Researcher: A methionine in an aspartate-rich loop marks this site on the target, a lipocalin/cytosolic fatty-acid binding domain-containing protein from Agarivorans.

The target sequence is: MGVASSSATQLQCLGTEPFWGLDVEGGVIQYSDIDDNITMFELKEKLASINHTNRWIIQGADSKEGKITISLSKTEQCSDDMSDFAYEYDVTFAMGENAYSGCCNRIKN

The starting design, a 76-residue minibinder, is: NVNILRQVVQIARRALREAREGRMSVDVAQERLGKLVHLYDKAAKNRSSMSPEGLRLLNELRSLIRQLRRVIAAMQ

Computed backbone of the complex, before any changes:
Amino acid sequence: MGVASSSATQLQCLGTEPFWGLDVEGGVIQYSDIDDNITMFELKEKLASINHTNRWIIQGADSKEGKITISLSKTEQCSDDMSDFAYEYDVTFAMGENAYSGCCNRIKN
Amino acid sequence: NVNILRQVVQIARRALREAREGRMSVDVAQERLGKLVHLYDKAAKNRSSMSPEGLRLLNELRSLIRQLRRVIAAMQ
Repeated sequence: MGVASSSATQLQCLGTEPFWGLDVEGGVIQYSDIDDNITMFELKEKLASINHTNRWIIQGADSKEGKITISLSKTEQCSDDMSDFAYEYDVTFAMGENAYSGCCNRIKN
Repeated sequence: NVNILRQVVQIARRALREAREGRMSVDVAQERLGKLVHLYDKAAKNRSSMSPEGLRLLNELRSLIRQLRRVIAAMQ
């Protein structure tokens, strides 16, 4: 477990208007904003699209029956609208009464 | 949150590089500067409770903002 954890891949996502972070690692989904408000979910499912190899649905739930549904597409061209950097993934997710969109990269430890 | 601040600093570094290399108009540079200053101001409200890494990143962000201001001034 320790070696696998130290070499595990983390999905690190962000949006910029407004700024938020979303991290997926080790069965935990963490949403955060710049004001240090944090929401945690347990990863429940990661479903690959049966039609394409570059799309997934990731679903999480918290202890209060809160849910997060994440749509992830590997596009290699996602923009944060603040630089010319091209992120690996486009992300859209629903949490509470809101939808969020932004970019992600995989981070290896 | 250190992870968010780390990402903001990386974005600021990239924006500064683009501006220095002439790949950013003055109007875009001014807009991005304004967004970075806003993010700095929000993060700085928590300065007193930051870890050493958080403080380092906050100070780096301030330095990057100063540098971007100088580049923008040179564009005009």

How do they fit together?

Modeller: Two binder helices lie across that methionine, the target's M82, and its F19, with acidic target residues around them. The structures are computed, and computation rather than measurement decides whether a mutation strengthens binding, weakens it or leaves it alone.

Researcher: What does I11A, in the binder's first helix, do?

Modeller: It is predicted to bind far more weakly than the start. The binder's I11 rests against the target's L14, F19, D80 and M82, whereas the alanine variant has no reliable placement. A methyl group probably cannot fill this largely nonpolar space.

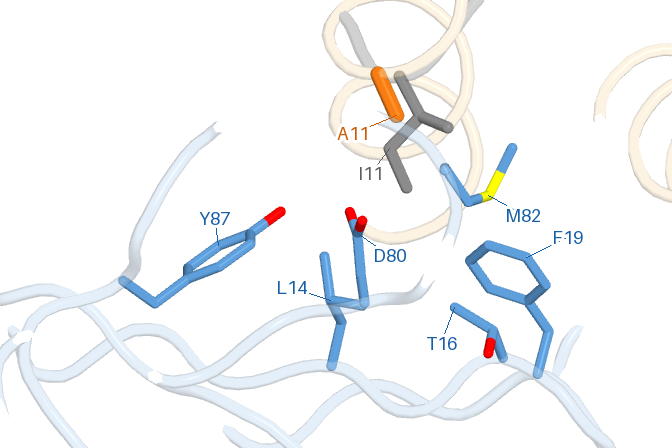
I11A near target L14, F19, D80 and M82, with the old side chain gray, the new one orange and target residues blue. Dashes in these pictures mark polar contacts in a single prediction; only those that persist from model to model count as bonds in the text.

Researcher: And R14N, a turn further along?

Modeller: This variant is predicted to bind more tightly and becomes the current lead. Arginine touches the target's S83 and F85 and hydrogen-bonds to its Y87. Asparagine keeps only the F85 contact, while the binder's N1 gains a hydrogen bond to target S32. These contacts do not clearly explain the gain.

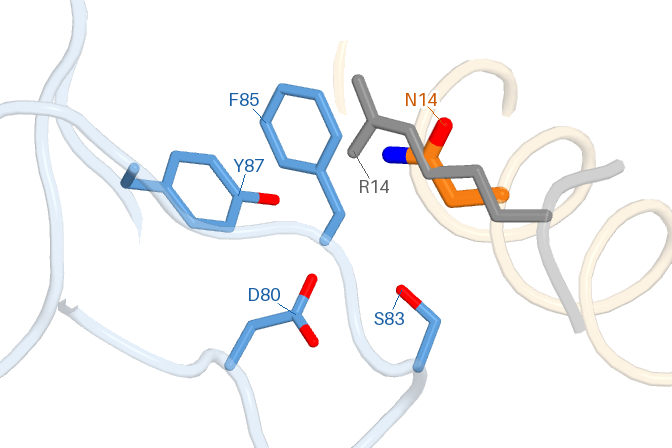
R14N beside target S83, F85 and Y87.

Researcher: What about R32M, in the second helix?

Modeller: Predicted binding is much weaker than for the current lead. The binder's R32 lies against target M82 and hydrogen-bonds to its backbone. Methionine's side chain cannot donate that bond, which may be why no dependable complex emerges.

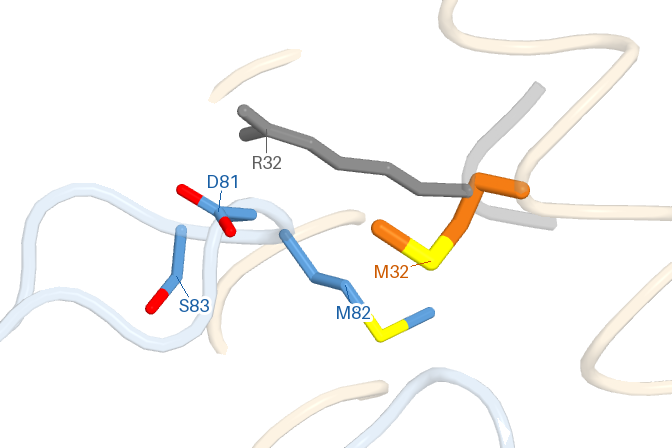
R32M with target D81, M82 and S83.

Researcher: How does N14F/R23K fare, changing the first helix and the loop after it?

Modeller: The pair is predicted to bind far more weakly, and its position on the target is uncertain. In the current lead, binder N14 touches target F85, and binder R23 forms a salt bridge with target D84. Phenylalanine might crowd its site, or lysine might pair less well, but this trial cannot separate them.

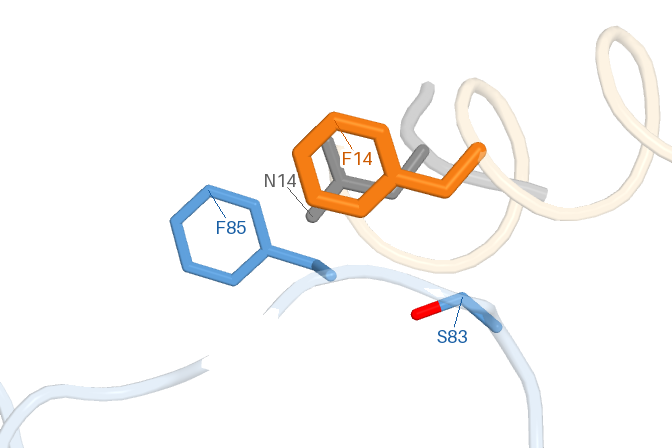
N14F next to target S83 and F85.

Researcher: What happens with R32W?

Modeller: It is predicted to bind much more weakly, with no convincing bound arrangement. Neither a flexible nonpolar chain nor a large ring replaces arginine, suggesting that its reach and hydrogen bond to the target's M82 backbone matter.

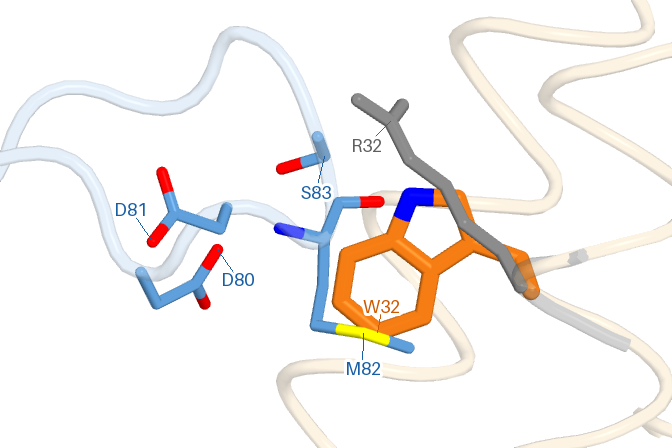
R32W overlaid on the earlier design's pose, near target D80, D81, M82 and S83.

Researcher: And E18S, late in the first helix?

Modeller: The serine variant is predicted to bind more weakly. The binder's E18 leans on target S83 and D84 and hydrogen-bonds to the D84 backbone, despite their like charges. Serine bonds to both backbone and side chain of D84 but loses the packing, although binder R23 now presses against D84. Glutamate's longer reach seems to outweigh its repulsion.

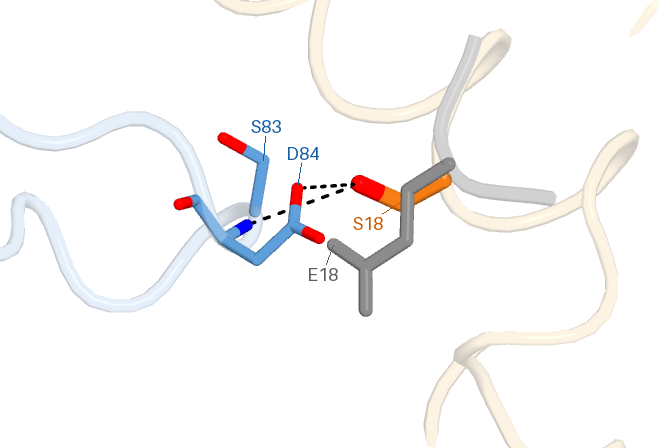
E18S alongside target S83 and D84.

Researcher: What does L36W do in the second helix?

Modeller: It weakens predicted binding greatly. The binder's L36 sits against target M82, and the tryptophan variant cannot be placed with confidence. The ring is probably too bulky for the space leucine occupies.

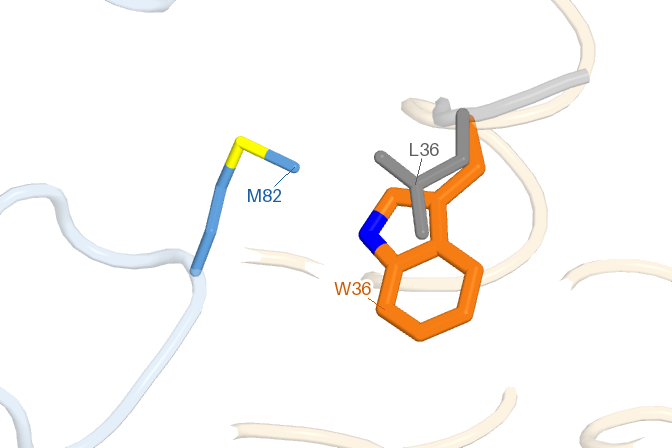
L36W facing target M82.

Researcher: How about I4K, early in the first helix?

Modeller: That design is predicted to bind far more weakly. In the current lead, binder I4 nestles against target F19, W20, D33 and I34, while lysine yields no trustworthy pose. Despite the acids nearby, this patch probably shields a charge from water without compensating for it.

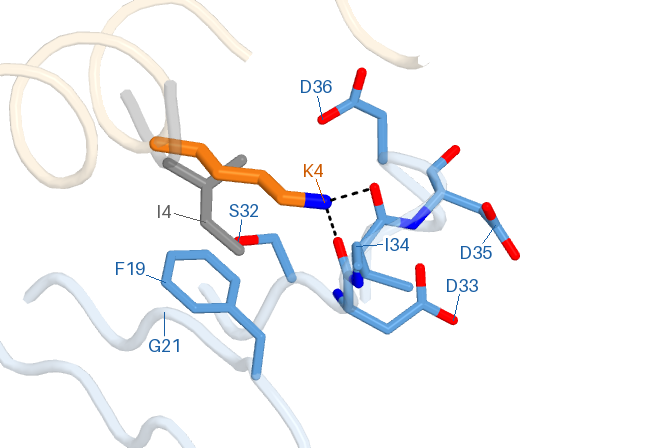
I4K among target F19, S32, D33 and I34.

Researcher: And N46S, at the end of the second helix?

Modeller: Predicted binding is about the same, so the current lead still carries only R14N. The binder's N46 hydrogen-bonds to target D36, and serine makes no lasting contact. That bond apparently contributes little.

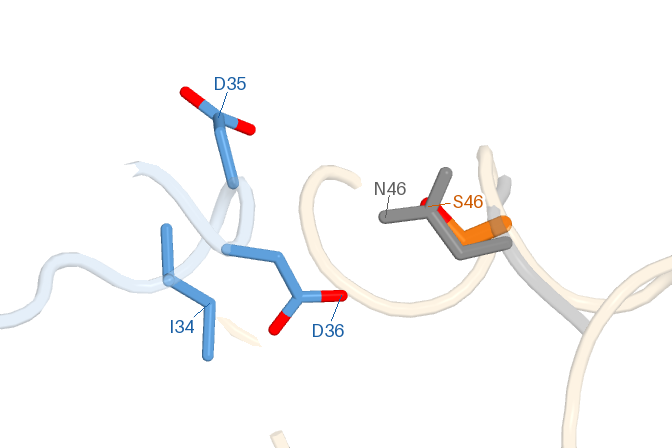
N46S near target I34, D35 and D36.

Researcher: What comes of K42R, a turn earlier?

Modeller: It is predicted to bind more tightly, and joins R14N in the current lead. Both side chains lie against target I34 and form a salt bridge with target D35, so the contacts alone do not explain the difference. Arginine's flat guanidinium group may pair better with the carboxylate.

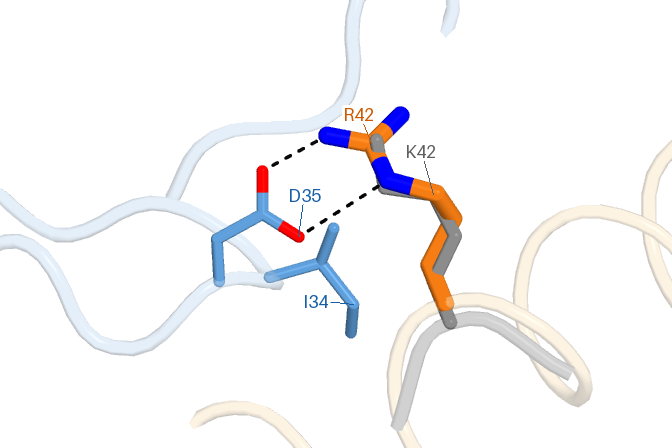
K42R beside target I34 and D35.

Researcher: And reversing that charge, with R42D?

Modeller: The reversal is predicted to bind more weakly, so arginine stays. Aspartate still touches target I34, but the salt bridge gives way to a like charge beside target D35. Together with lysine and arginine, this points to a preference for positive charge.

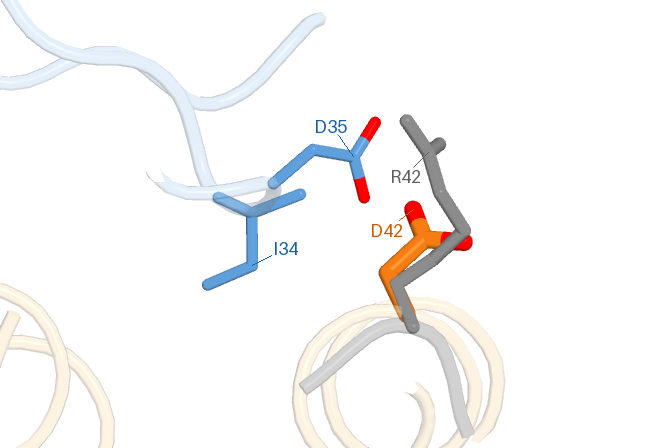
R42D with target I34 and D35.

Researcher: What about I11W/R42H, one mutation in each helix?

Modeller: Together they are predicted to bind far more weakly, without a credible docked structure. In the current lead, binder I11 contacts target L14 and M82, where tryptophan may not fit. Histidine, shorter than arginine and mostly neutral, would probably pair poorly with target D35. Either or both could be responsible.

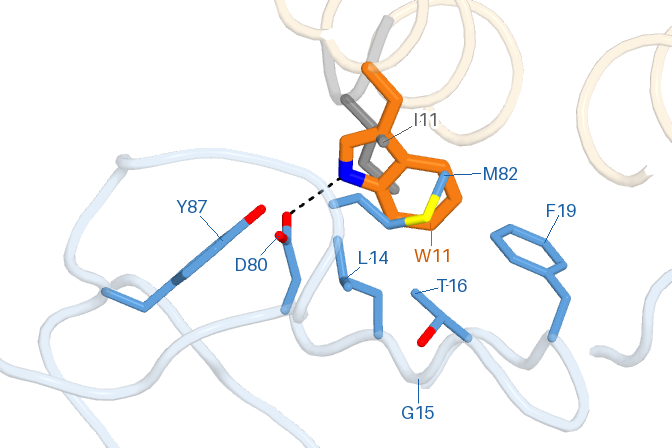
I11W amid target L14, F19, D80 and M82.

Researcher: How does I4L/L39F do, also spanning both helices?

Modeller: This pair is predicted to bind more tightly, and both mutations are carried forward. Binder residue 4 shifts from target F19, D33 and I34 to W20, while binder residue 39 keeps target F19 and adds I34. Elsewhere, binder N1 reaches target I38, binder K35 reaches target F19, and binder A43 loses target I34. The nonpolar surface may be better covered, though neither mutation can be credited alone.

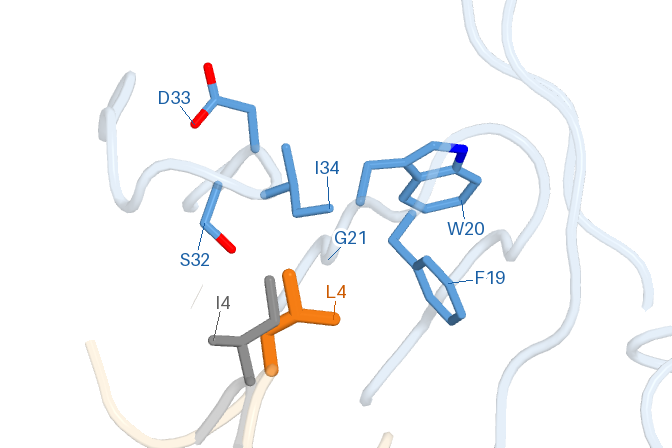
I4L near target F19, W20, D33 and I34.

Researcher: And A15V, in the first helix?

Modeller: With valine, the design is predicted to bind more tightly and becomes the current lead. Both residues only graze target M82 and S83, so local contacts offer no explanation. Further off, binder N1 trades target I38 for a hydrogen bond to D23 and packing on S32, and binder N3 meets target Q12. Binder I11 loses target L14, and binder N14 loses target F85. The helix may settle a little differently.

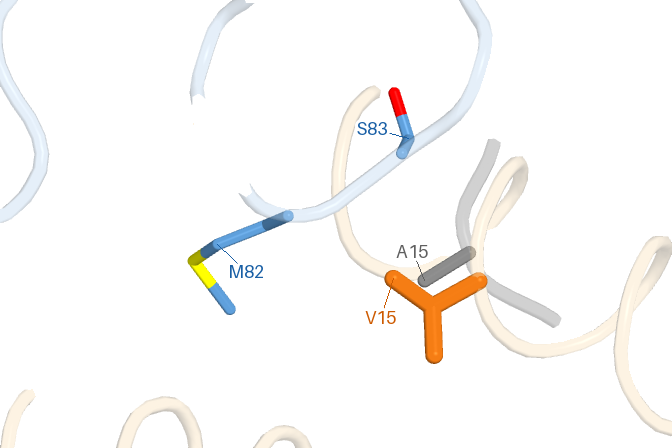
A15V next to target M82 and S83.

Researcher: What is the effect of L4S?

Modeller: It is predicted to bind more weakly. The binder's L4 now rests on target L14 and W20. Serine exchanges that for a hydrogen bond to target S32, while binder N1 loses its bond to target D23 and its packing on S32. As with lysine, the result suggests this position needs nonpolar bulk.

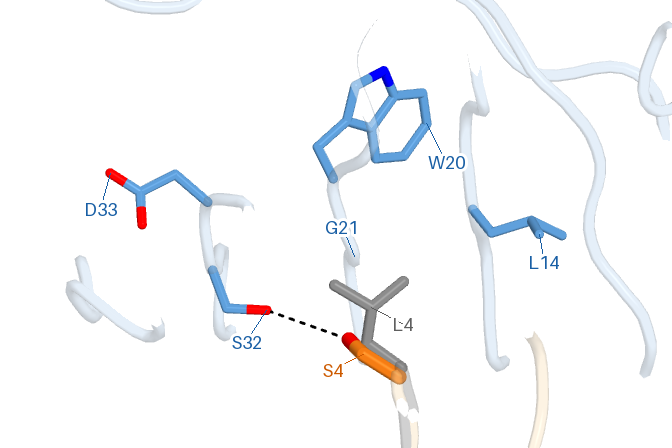
L4S among target L14, W20 and S32.

Researcher: And N1S, at the binder's amino terminus?

Modeller: Predicted binding is essentially unchanged, and asparagine stays. Serine gives up the hydrogen bonds to target D23 and S32 and the packing on S32, but its backbone still bonds to target D36. The lost contacts seem dispensable, perhaps because water readily replaces them.

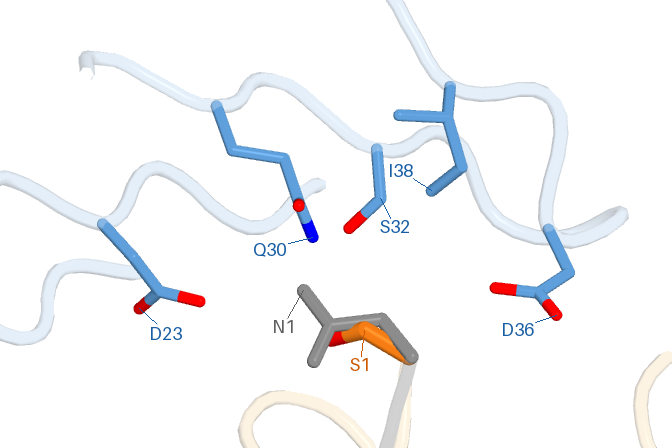
N1S near target D23, S32 and D36.

Researcher: What does N1D/F39R give?

Modeller: That combination is predicted to bind more weakly. Binder D1 keeps the contacts with target S32 and D36 but puts a negative charge beside target D23. Binder R39 still touches target F19, swapping the packing on I34 for a bond to its backbone and a salt bridge with target D36. Repulsion, lost aromatic packing or both may outweigh the new bonds.

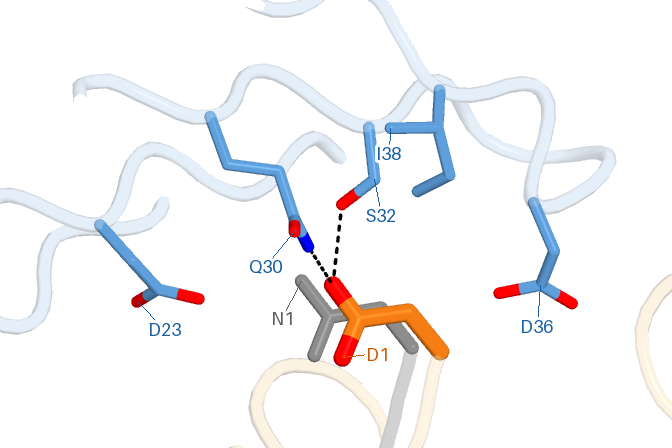
N1D beside target D23, S32 and D36.

Researcher: Which design ranks highest overall?

Modeller: The one carrying I4L/R14N/A15V/L39F/K42R, which is predicted to bind far more tightly than the start, with a confidently modelled interface.

Its sequence is: NVNLLRQVVQIARNVLREAREGRMSVDVAQERLGKLVHFYDRAAKNRSSMSPEGLRLLNELRSLIRQLRRVIAAMQ

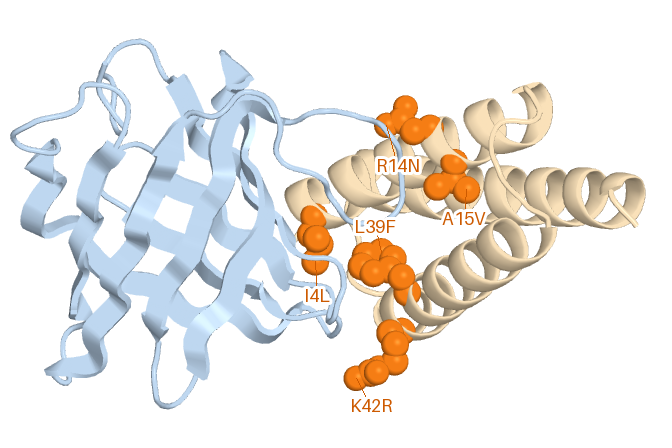
The whole final complex, with the target pale blue, the binder pale orange and side chains that differ from the start as orange spheres.

Researcher: So what does this target want from a binder?

Modeller: The predictions favor a fitted nonpolar center: leucine or isoleucine at binder positions 4, 11 and 36, against target L14, W20 and M82. Phenylalanine at 39, favored together with leucine at 4, covers target F19 and I34.

Around that center, they favor arginine at binder position 32 for the target's M82 backbone, arginine at 42 for target D35, and glutamate at 18 along target S83 and D84, with binder R23 retained nearby. Asparagine at 14 and valine at 15 help for less evident reasons, while positions 1 and 46 tolerate serine.

They disfavor lysine or serine at binder position 4, shrinking 11 or 18, tryptophan at 36, methionine or tryptophan at 32, and an acid at 42. Extra polar bonds are not expected to make up for lost packing here.